# Swapping side chains on a nanobody against a luciferase domain protein

The starting design is a nanobody that sits against a mostly helical face of a luciferase domain-containing protein from Streptosporangiaceae. Every structure and binding outcome here comes from computation, not experiment.

Target: MLSRWRPVRDDSNMAVRAHTSDRSTEGVANVAAQLVRWPDLALKRTRRGLGFRSGGREIVRMPGDHTAELLLTTAVIDRWARVLTDCRRVTPGRDAGWVTMTIEGKADADLFLSLVSVAIKVNQASR

Starting nanobody: QVQLQESGGGLVQAGGSLRLSCAASGNIYRIGIMGWYRQAPGKEREFVAAILPGGTTSYADSVKGRFTISRDNAKNTVYLQMNSLKPEDTAVYYCASALGLYWGQGTQVTVSS

Backbone model:
Amino acid sequence: MLSRWRPVRDDSNMAVRAHTSDRSTEGVANVAAQLVRWPDLALKRTRRGLGFRSGGREIVRMPGDHTAELLLTTAVIDRWARVLTDCRRVTPGRDAGWVTMTIEGKADADLFLSLVSVAIKVNQASR
Amino acid sequence: QVQLQESGGGLVQAGGSLRLSCAASGNIYRIGIMGWYRQAPGKEREFVAAILPGGTTSYADSVKGRFTISRDNAKNTVYLQMNSLKPEDTAVYYCASALGLYWGQGTQVTVSS
């Protein structure tokens, strides 16, 4: 439950939709190509698309060409809700502890890659 | 894998300015959201400012309009320009990366009245 964290807008990906020539058609493919090089992650193809596992746990899902999901955990989401809300690029996922991004260019890709780094650490630290 | 090096703290009179710097090194492909936090004696660490890779910023209400966070991506360095300093800004200021997974050692800022 993401009760302490709310997206800035109901249609944040629609509101920040780019109309410029730099609207990326790369989507999640460029992010995935980078993530396969990370030693902490294992690529897994699933019925719903590409996934990435850290320590046997799926933490990244790519269900579409421009949609990526990430397991940040409820603790991280709650602690950093102010920053995440202000960025307007990250929305609550369907499952507890998950967030969703629509990736529409280099800035989105860079942000998502940095959040994956967080997700690796916080999911490895469970004891 | 990420090392953070802070600089720029010191003693300043109320109304003065300081600029803090935080240089990041190590596995820089994992450096993303960077920020500043502060801790005054007897208080919990509190958020000051953050900046995302795309340049979007976030500020605590207590510093809005007085502090400006910026980043130089070529140098992997984040700055906190602090203007119109008040005695209540006195604290140890910490650079943080990756939503608090990596912290610097802290730099003391003391604002005298």
């Amino acid at each position: 439950m993401l009760s302490r964290w709310r997206p800035v807008r109901d249609d944040s990906n629609m509101a920040v939709r780019a109309h410029t020539s730099d609207r990326s058609t790369e989507g999640v493919a460029n992010v995935a190509a980078q993530l396969v090089r990370w030693p902490d992650l294992a690529l897994k193809r699933t019925r719903r698309g590409l996934g990435f596992r850290s320590g046997g746990r799926e933490i990244v899902r790519m269900p579409g060409d421009h949609t990526a999901e990430l397991l940040l955990t409820t603790a991280v989401i709650d602690r950093w809700a102010r920053v995440l809300t202000d960025c307007r690029r990250v929305t609550p996922g369907r499952d507890a502890g998950w967030v969703t991004m629509t990736i529409e260019g280099k800035a989105d890709a860079d942000l998502f890659l940095s959040l994956v780094s967080v997700a690796i650490k916080v999911n490895q630290a469970s004891r | 894998q990420v090392q953070l090096q802070e600089s720029g703290g010191g003693l300043v009179q109320a109304g003065g300015s300081l600029r803090l710097s935080c240089a990041a090194s190590g596995n820089i492909y994992r450096i993303g959201i960077m920020g500043w936090y502060r801790q005054a004696p007897g208080k919990e660490r509190e958020f000051v400012a953050a900046i995302l890779p795309g340049g979007t910023t976030s500020y605590a209400d207590s510093v809005k309009g007085r502090f400006t966070i910026s980043r130089d991506n070529a140098k992997n360095t984040v700055y906190l320009q602090m203007n119109s300093l008040k005695p209540e800004d006195t604290a140890v200021y910490y650079c943080a990366s990756a939503l608090g997974l990596y912290w610097g050692q802290g730099t003391q800022v003391t604002v005298s009245s």

Numbering runs sequentially along each chain, without an antibody scheme. All three binding loops take part. In CDR1, R30 rests on target W38 and forms a salt bridge with target D40. In CDR2, L52 and P53 cover target L111, while in CDR3, L99 lies against target W80, L115 and V118. Framework residues Y37, F47 and D61 meet target W80, V83 and R82, respectively.

## Step 1: R30V, G32L and A98N

What happens when R30V and G32L in CDR1 join A98N in CDR3? The variant scores far above the start and becomes the working design. V30 gives up the salt bridge but nestles against target W38, L113 and S114, and N98 adds a hydrogen bond to target S117. L32, like the glycine, only grazes target S114, though the neighboring I31 backbone now hydrogen bonds to that serine. Closer loop packing may explain the gain, but no single swap can claim it.

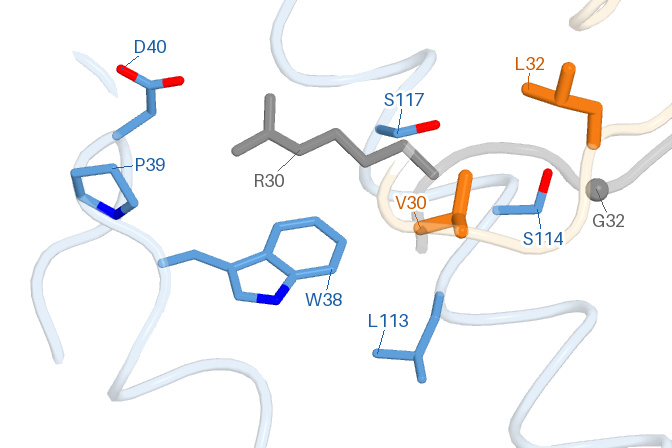
R30V and G32L near target W38, D40, L113 and S114, with old side chains gray, new ones orange and target residues blue. Each close-up shows one of several predicted models, with close polar atoms joined by dashes; only those that persist from model to model count as bonds in the text.

## Step 2: V30G, L32G and N98A

How do three smaller residues, V30G, L32G and N98A, fare? They score far below the working design. Position 30 loses its packing on target W38 and L113, and the hydrogen bonds to target S114 and S117 disappear. Since positions 32 and 98 are back to their originals, merely removing the starting arginine does not reproduce the earlier gain.

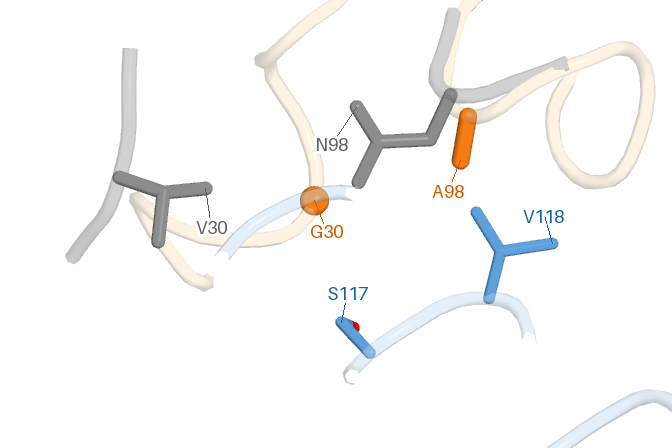
V30G and N98A near target S117 and V118, with the old binder laid onto the new pose.

## Step 3: Y29R

Does a positive charge in CDR1, from Y29R, matter? It scores about level with the working design, so tyrosine stays. Arginine keeps the contact with target W38 and adds a salt bridge to target D40. The cost of drawing both charges out of water may offset their attraction.

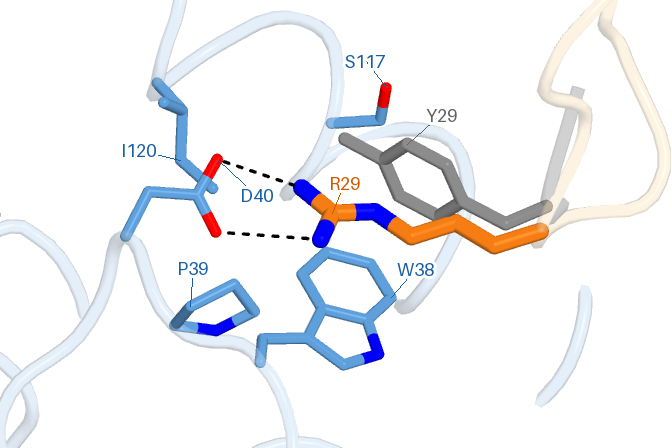
Y29R beside target W38 and D40.

## Step 4: L99Y

What does L99Y, an aromatic ring in CDR3, do? The result scores far below the working design. The backbone hydrogen bond to target W80 survives, but the side chain trades target V118 for V83. Leucine touches both W80 and V118, on separate target helices, and its branched shape probably fits that gap better.

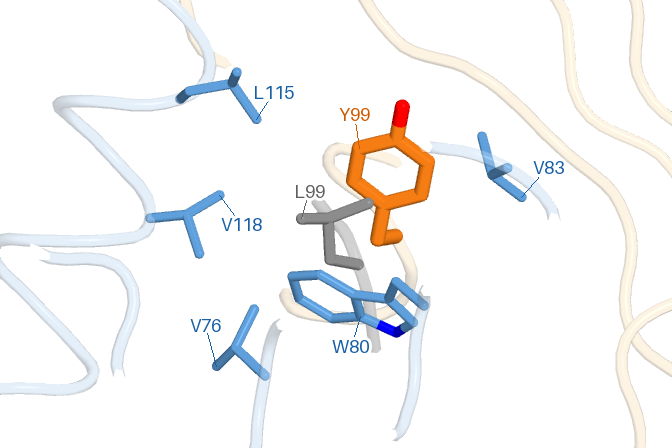
L99Y among target W80, V83 and V118.

## Step 5: G54L

What if G54L gives this CDR2 position a side chain? It scores far below the working design. Glycine only brushes target A107, whereas leucine presses against target K106 and A107. The added contact doesn't explain the drop; perhaps the loop needs glycine's backbone freedom.

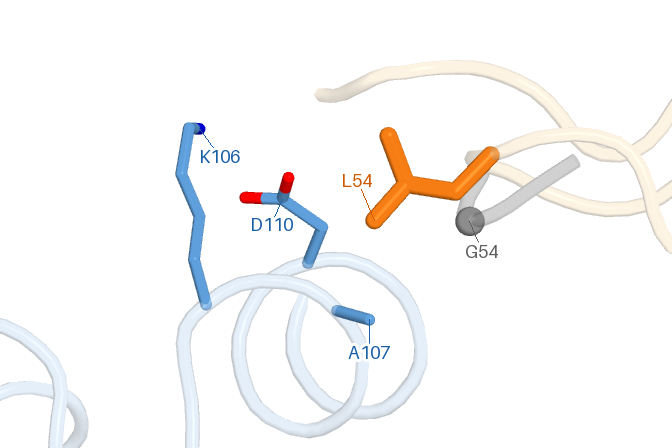
G54L next to target K106 and A107.

## Step 6: I33K

How does CDR1 respond to I33K? The variant scores far below the working design, and its position on the target cannot be reliably predicted. Isoleucine lies against target L111, S114 and L115, a largely nonpolar patch where burying a charge would likely be costly.

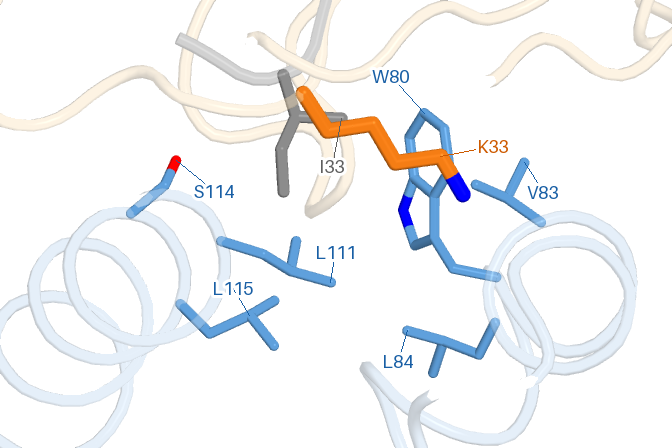
I33K near target L111, S114 and L115, with the variant laid onto the earlier design's pose.

## Step 7: V30D

What comes of placing an acid in CDR1 with V30D? It scores above the working design and is carried forward. Aspartate exchanges valine's packing on target W38, L113 and S114 for a hydrogen bond to target S117. Next door, Y29 gains a hydrogen bond to target Q34 and settles against target D110 and L113. These gains seem to outweigh the loss of binder I31's contacts and of N98's bond to target S117.

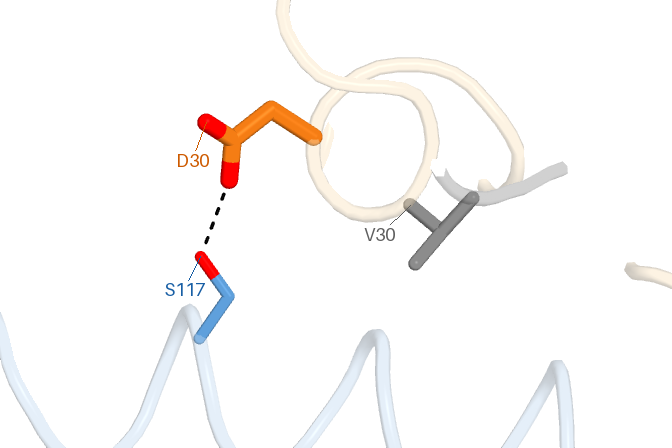
V30D beside target S117, with the old binder laid onto the new pose.

## Step 8: Y29L, T56R and N98S

Where do Y29L, T56R and N98S, one in each loop, leave things? Together they score below the new working design. L29 loses the hydrogen bond to target Q34, and S98 loses the one to target S114's backbone. R56 forms a salt bridge with target D108 but also approaches the like-charged target R89. Any of the three could contribute.

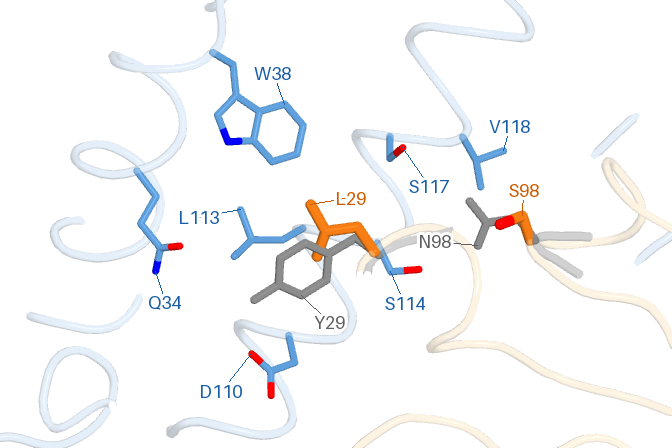
Y29L and N98S near target Q34, W38, S114 and V118.

## Step 9: Y29L, Y59D and L99F

And if Y29L comes with Y59D and L99F instead? This set scores far below the working design. The bond to target Q34 goes again, while D59 keeps the backbone bond to target R82. F99 leaves target V118 for V83 and L115, an echo of L99Y that makes it a plausible but unproven cause.

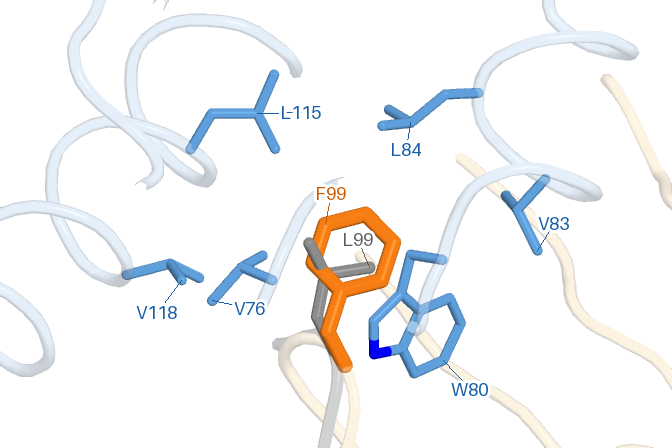
L99F among target W80, V83, L115 and V118.

## Step 10: L101Q

Does the polar swap L101Q in CDR3 make a difference? It scores about the same as the working design, which keeps leucine. Both side chains lie against target V118 and K121, suggesting that glutamine's short carbon stretch supplies enough packing here.

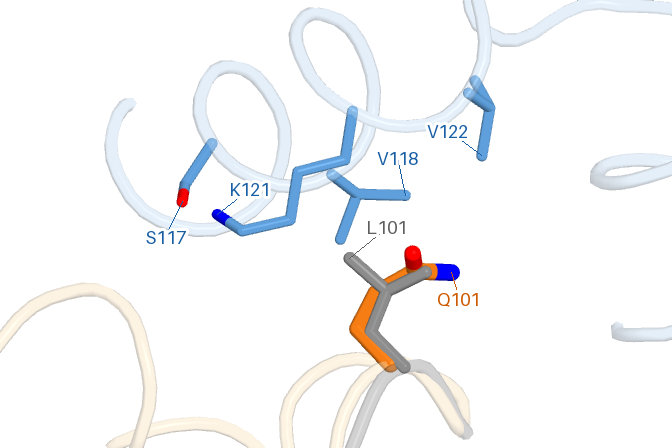
L101Q beside target V118 and K121.

## Step 11: L32F

What about enlarging a CDR1 side chain with L32F? Phenylalanine scores below leucine. Either one rests on target D110, so the contacts offer no clear explanation, though a rigid ring may be harder to accommodate.

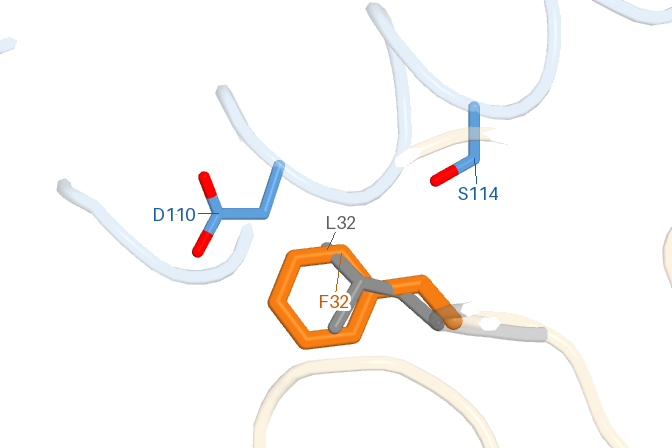
L32F near target D110 and S114.

## Step 12: I33L, N98F and L99V

How do the hydrophobic swaps I33L, N98F and L99V combine? They score far below the working design. L33 loses target L111, and F98 abandons the hydrogen bond to target S114 for packing against target W80 and V83. Neither F98 nor the shorter V99 holds target V118. Shape appears to matter as well as hydrophobicity, although the effects cannot be separated.

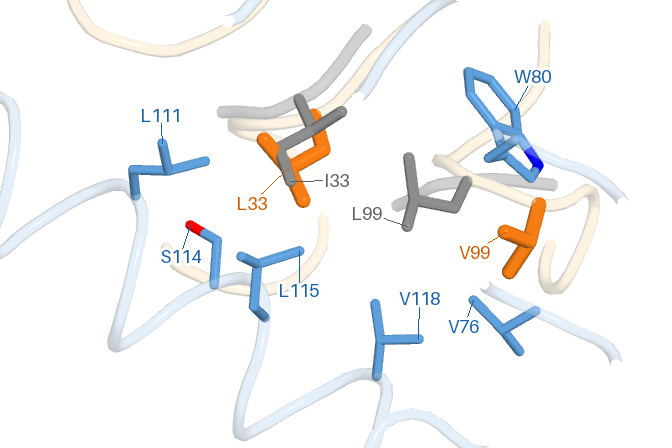
I33L and L99V near target W80, L111, L115 and V118.

## Step 13: T56K

What does T56K change in CDR2? The variant scores roughly even with the working design and is not kept. Threonine sits against target C87, which lysine hardly reaches, so that contact probably contributes little.

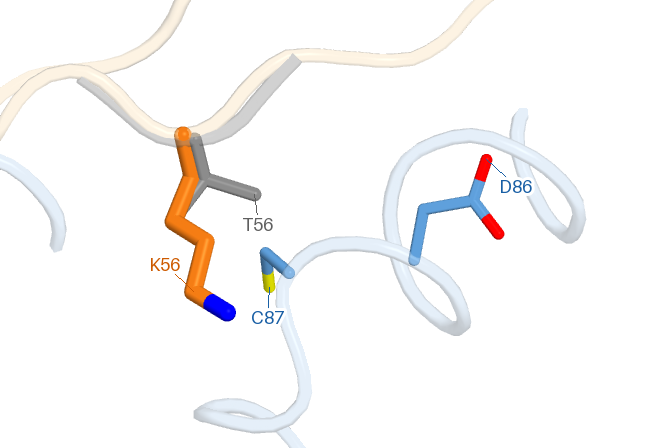
T56K near target D86 and C87.

## Step 14: A50L, L52V and P53M

How does reshaping CDR2 with A50L, L52V and P53M turn out? It scores far below the working design. L50 still meets target V83, but V52 lets go of target V83 and C87. M53 finds no lasting contact where proline covered target D110 and L111. Lost packing and lost proline rigidity could both contribute.

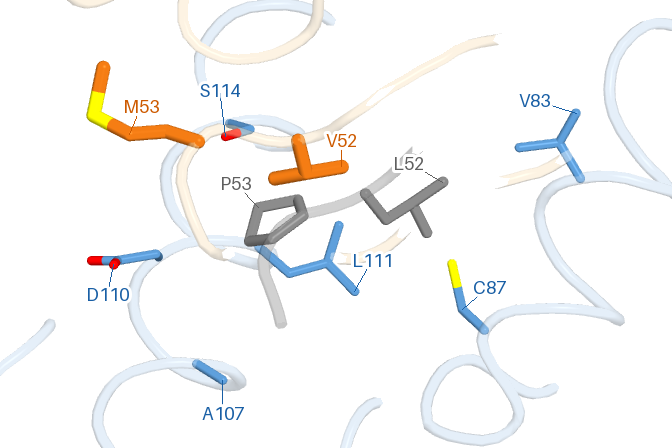
L52V and P53M near target V83, C87, D110 and L111.

## Step 15: Y59E

Does Y59E, an acid in CDR2 near target R82, shift the result? It scores on a par with the working design, and tyrosine remains. No salt bridge appears. Position 59 bonds to that arginine through its backbone, which likely explains why the swap matters so little.

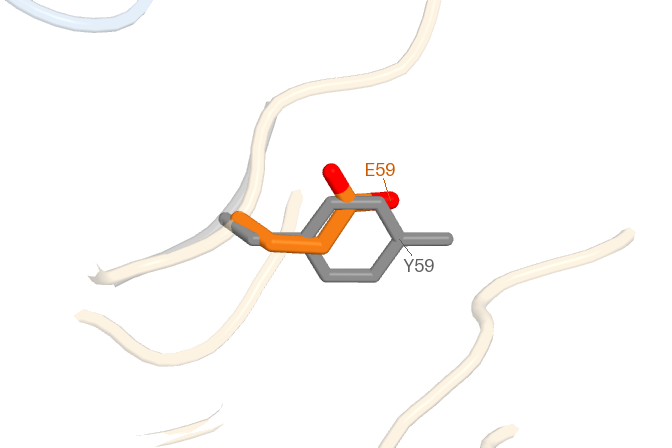
Y59E, with no target residue close enough to be drawn.

## Step 16: I33Y, S58Y and L99M

What follows from combining I33Y, S58Y and L99M? The trio scores far below the working design, and the nanobody shifts on the target. Y33 loses target L115, Y58 loses serine's hydrogen bond to target D86, and M99 loses the backbone bond to target W80. Methionine reaches target L84, L111 and L115, but that apparently cannot compensate.

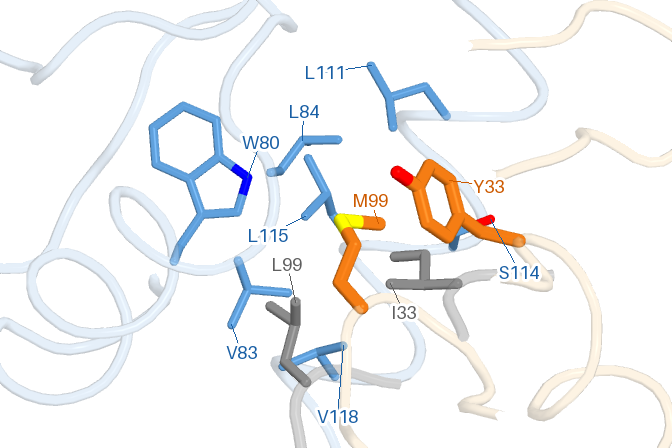
L99M and I33Y among target W80, L84, L111 and L115.

## Step 17: Y59L, L99W and G100L

How does Y59L do alongside the bulkier CDR3 residues of L99W and G100L? The combination scores far below the working design. L59 keeps its backbone bond, W99 reaches target L84 and L115, and L100 leans on target R79 and W80. Yet the backbone bond to target W80 is gone, and binder I33 loses target L115, hinting at crowding.

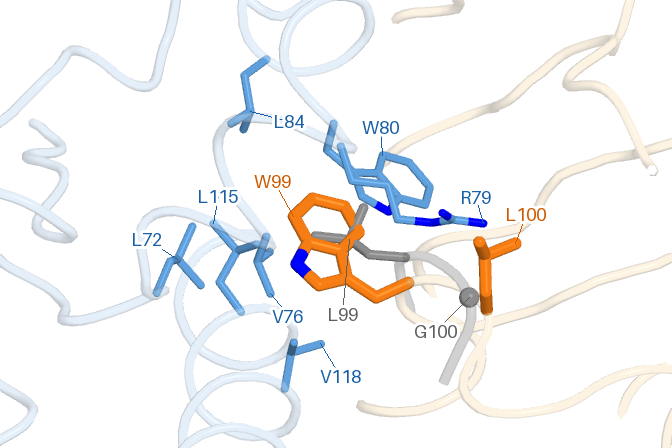
L99W and G100L near target R79, W80, L115 and V118.

## Step 18: Y29R, L52R and S58T

What is the effect of Y29R and L52R together with S58T? The variant scores far below the working design, with no dependable placement on the target. L52R is a reasonable suspect, since it puts a charge where leucine covered target V83, C87 and L111. Y29R made little difference earlier, but that was before the tyrosine bonded to target Q34, and S58T could disturb the bond to target D86.

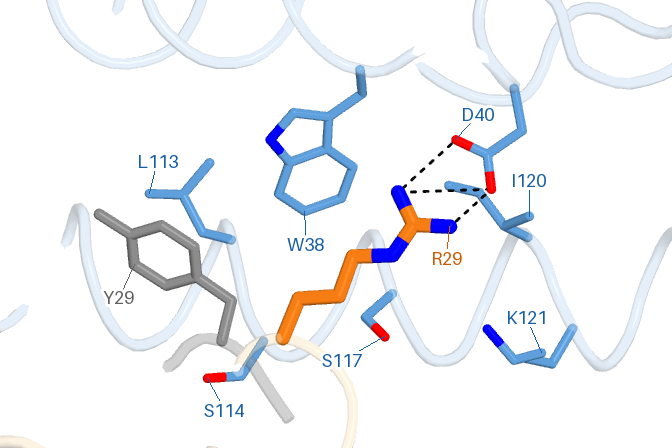
Y29R near target W38, D40 and L113.

## The best design and what this target wants

The best design is the one from step 7. It differs from the start by R30D, G32L and A98N, scores far above it, and has a confidently predicted interface.

Final nanobody: QVQLQESGGGLVQAGGSLRLSCAASGNIYDILIMGWYRQAPGKEREFVAAILPGGTTSYADSVKGRFTISRDNAKNTVYLQMNSLKPEDTAVYYCASNLGLYWGQGTQVTVSS

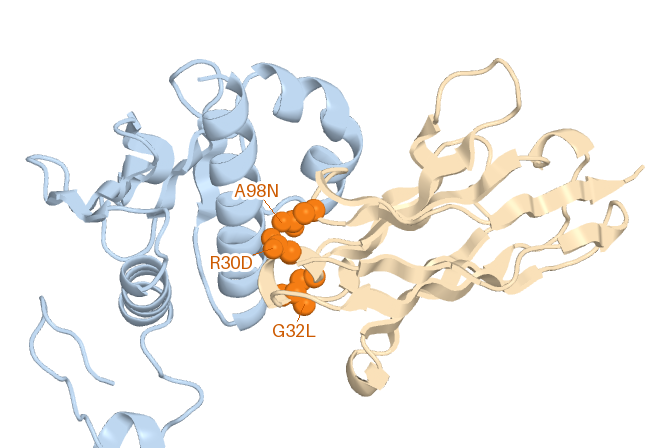
The whole final complex, with the target pale blue, the binder pale orange and side chains that differ from the start as orange spheres.

The predictions favor a core of medium-sized, branched hydrophobic side chains: binder I33, L52 and L99 against target W80, V83, L111, L115 and V118. Single swaps support this at positions 33 and 99, while the case for 52 rests on combined swaps.

Around that core, they favor hydrogen bonding partners: binder Y29 with target Q34, D30 with target S117, N98 with target S114 and S58 with target D86. Of these, only aspartate at 30 shows a gain as a lone swap. Binder positions 56, 59 and 101 tolerate the polar swaps tried there singly.

For predicted binding, avoid charge in the core, rings at binder positions 32 and 99, and bulk in place of G54. An extra contact or salt bridge does not by itself promise a gain, so preserve the fit of the core first.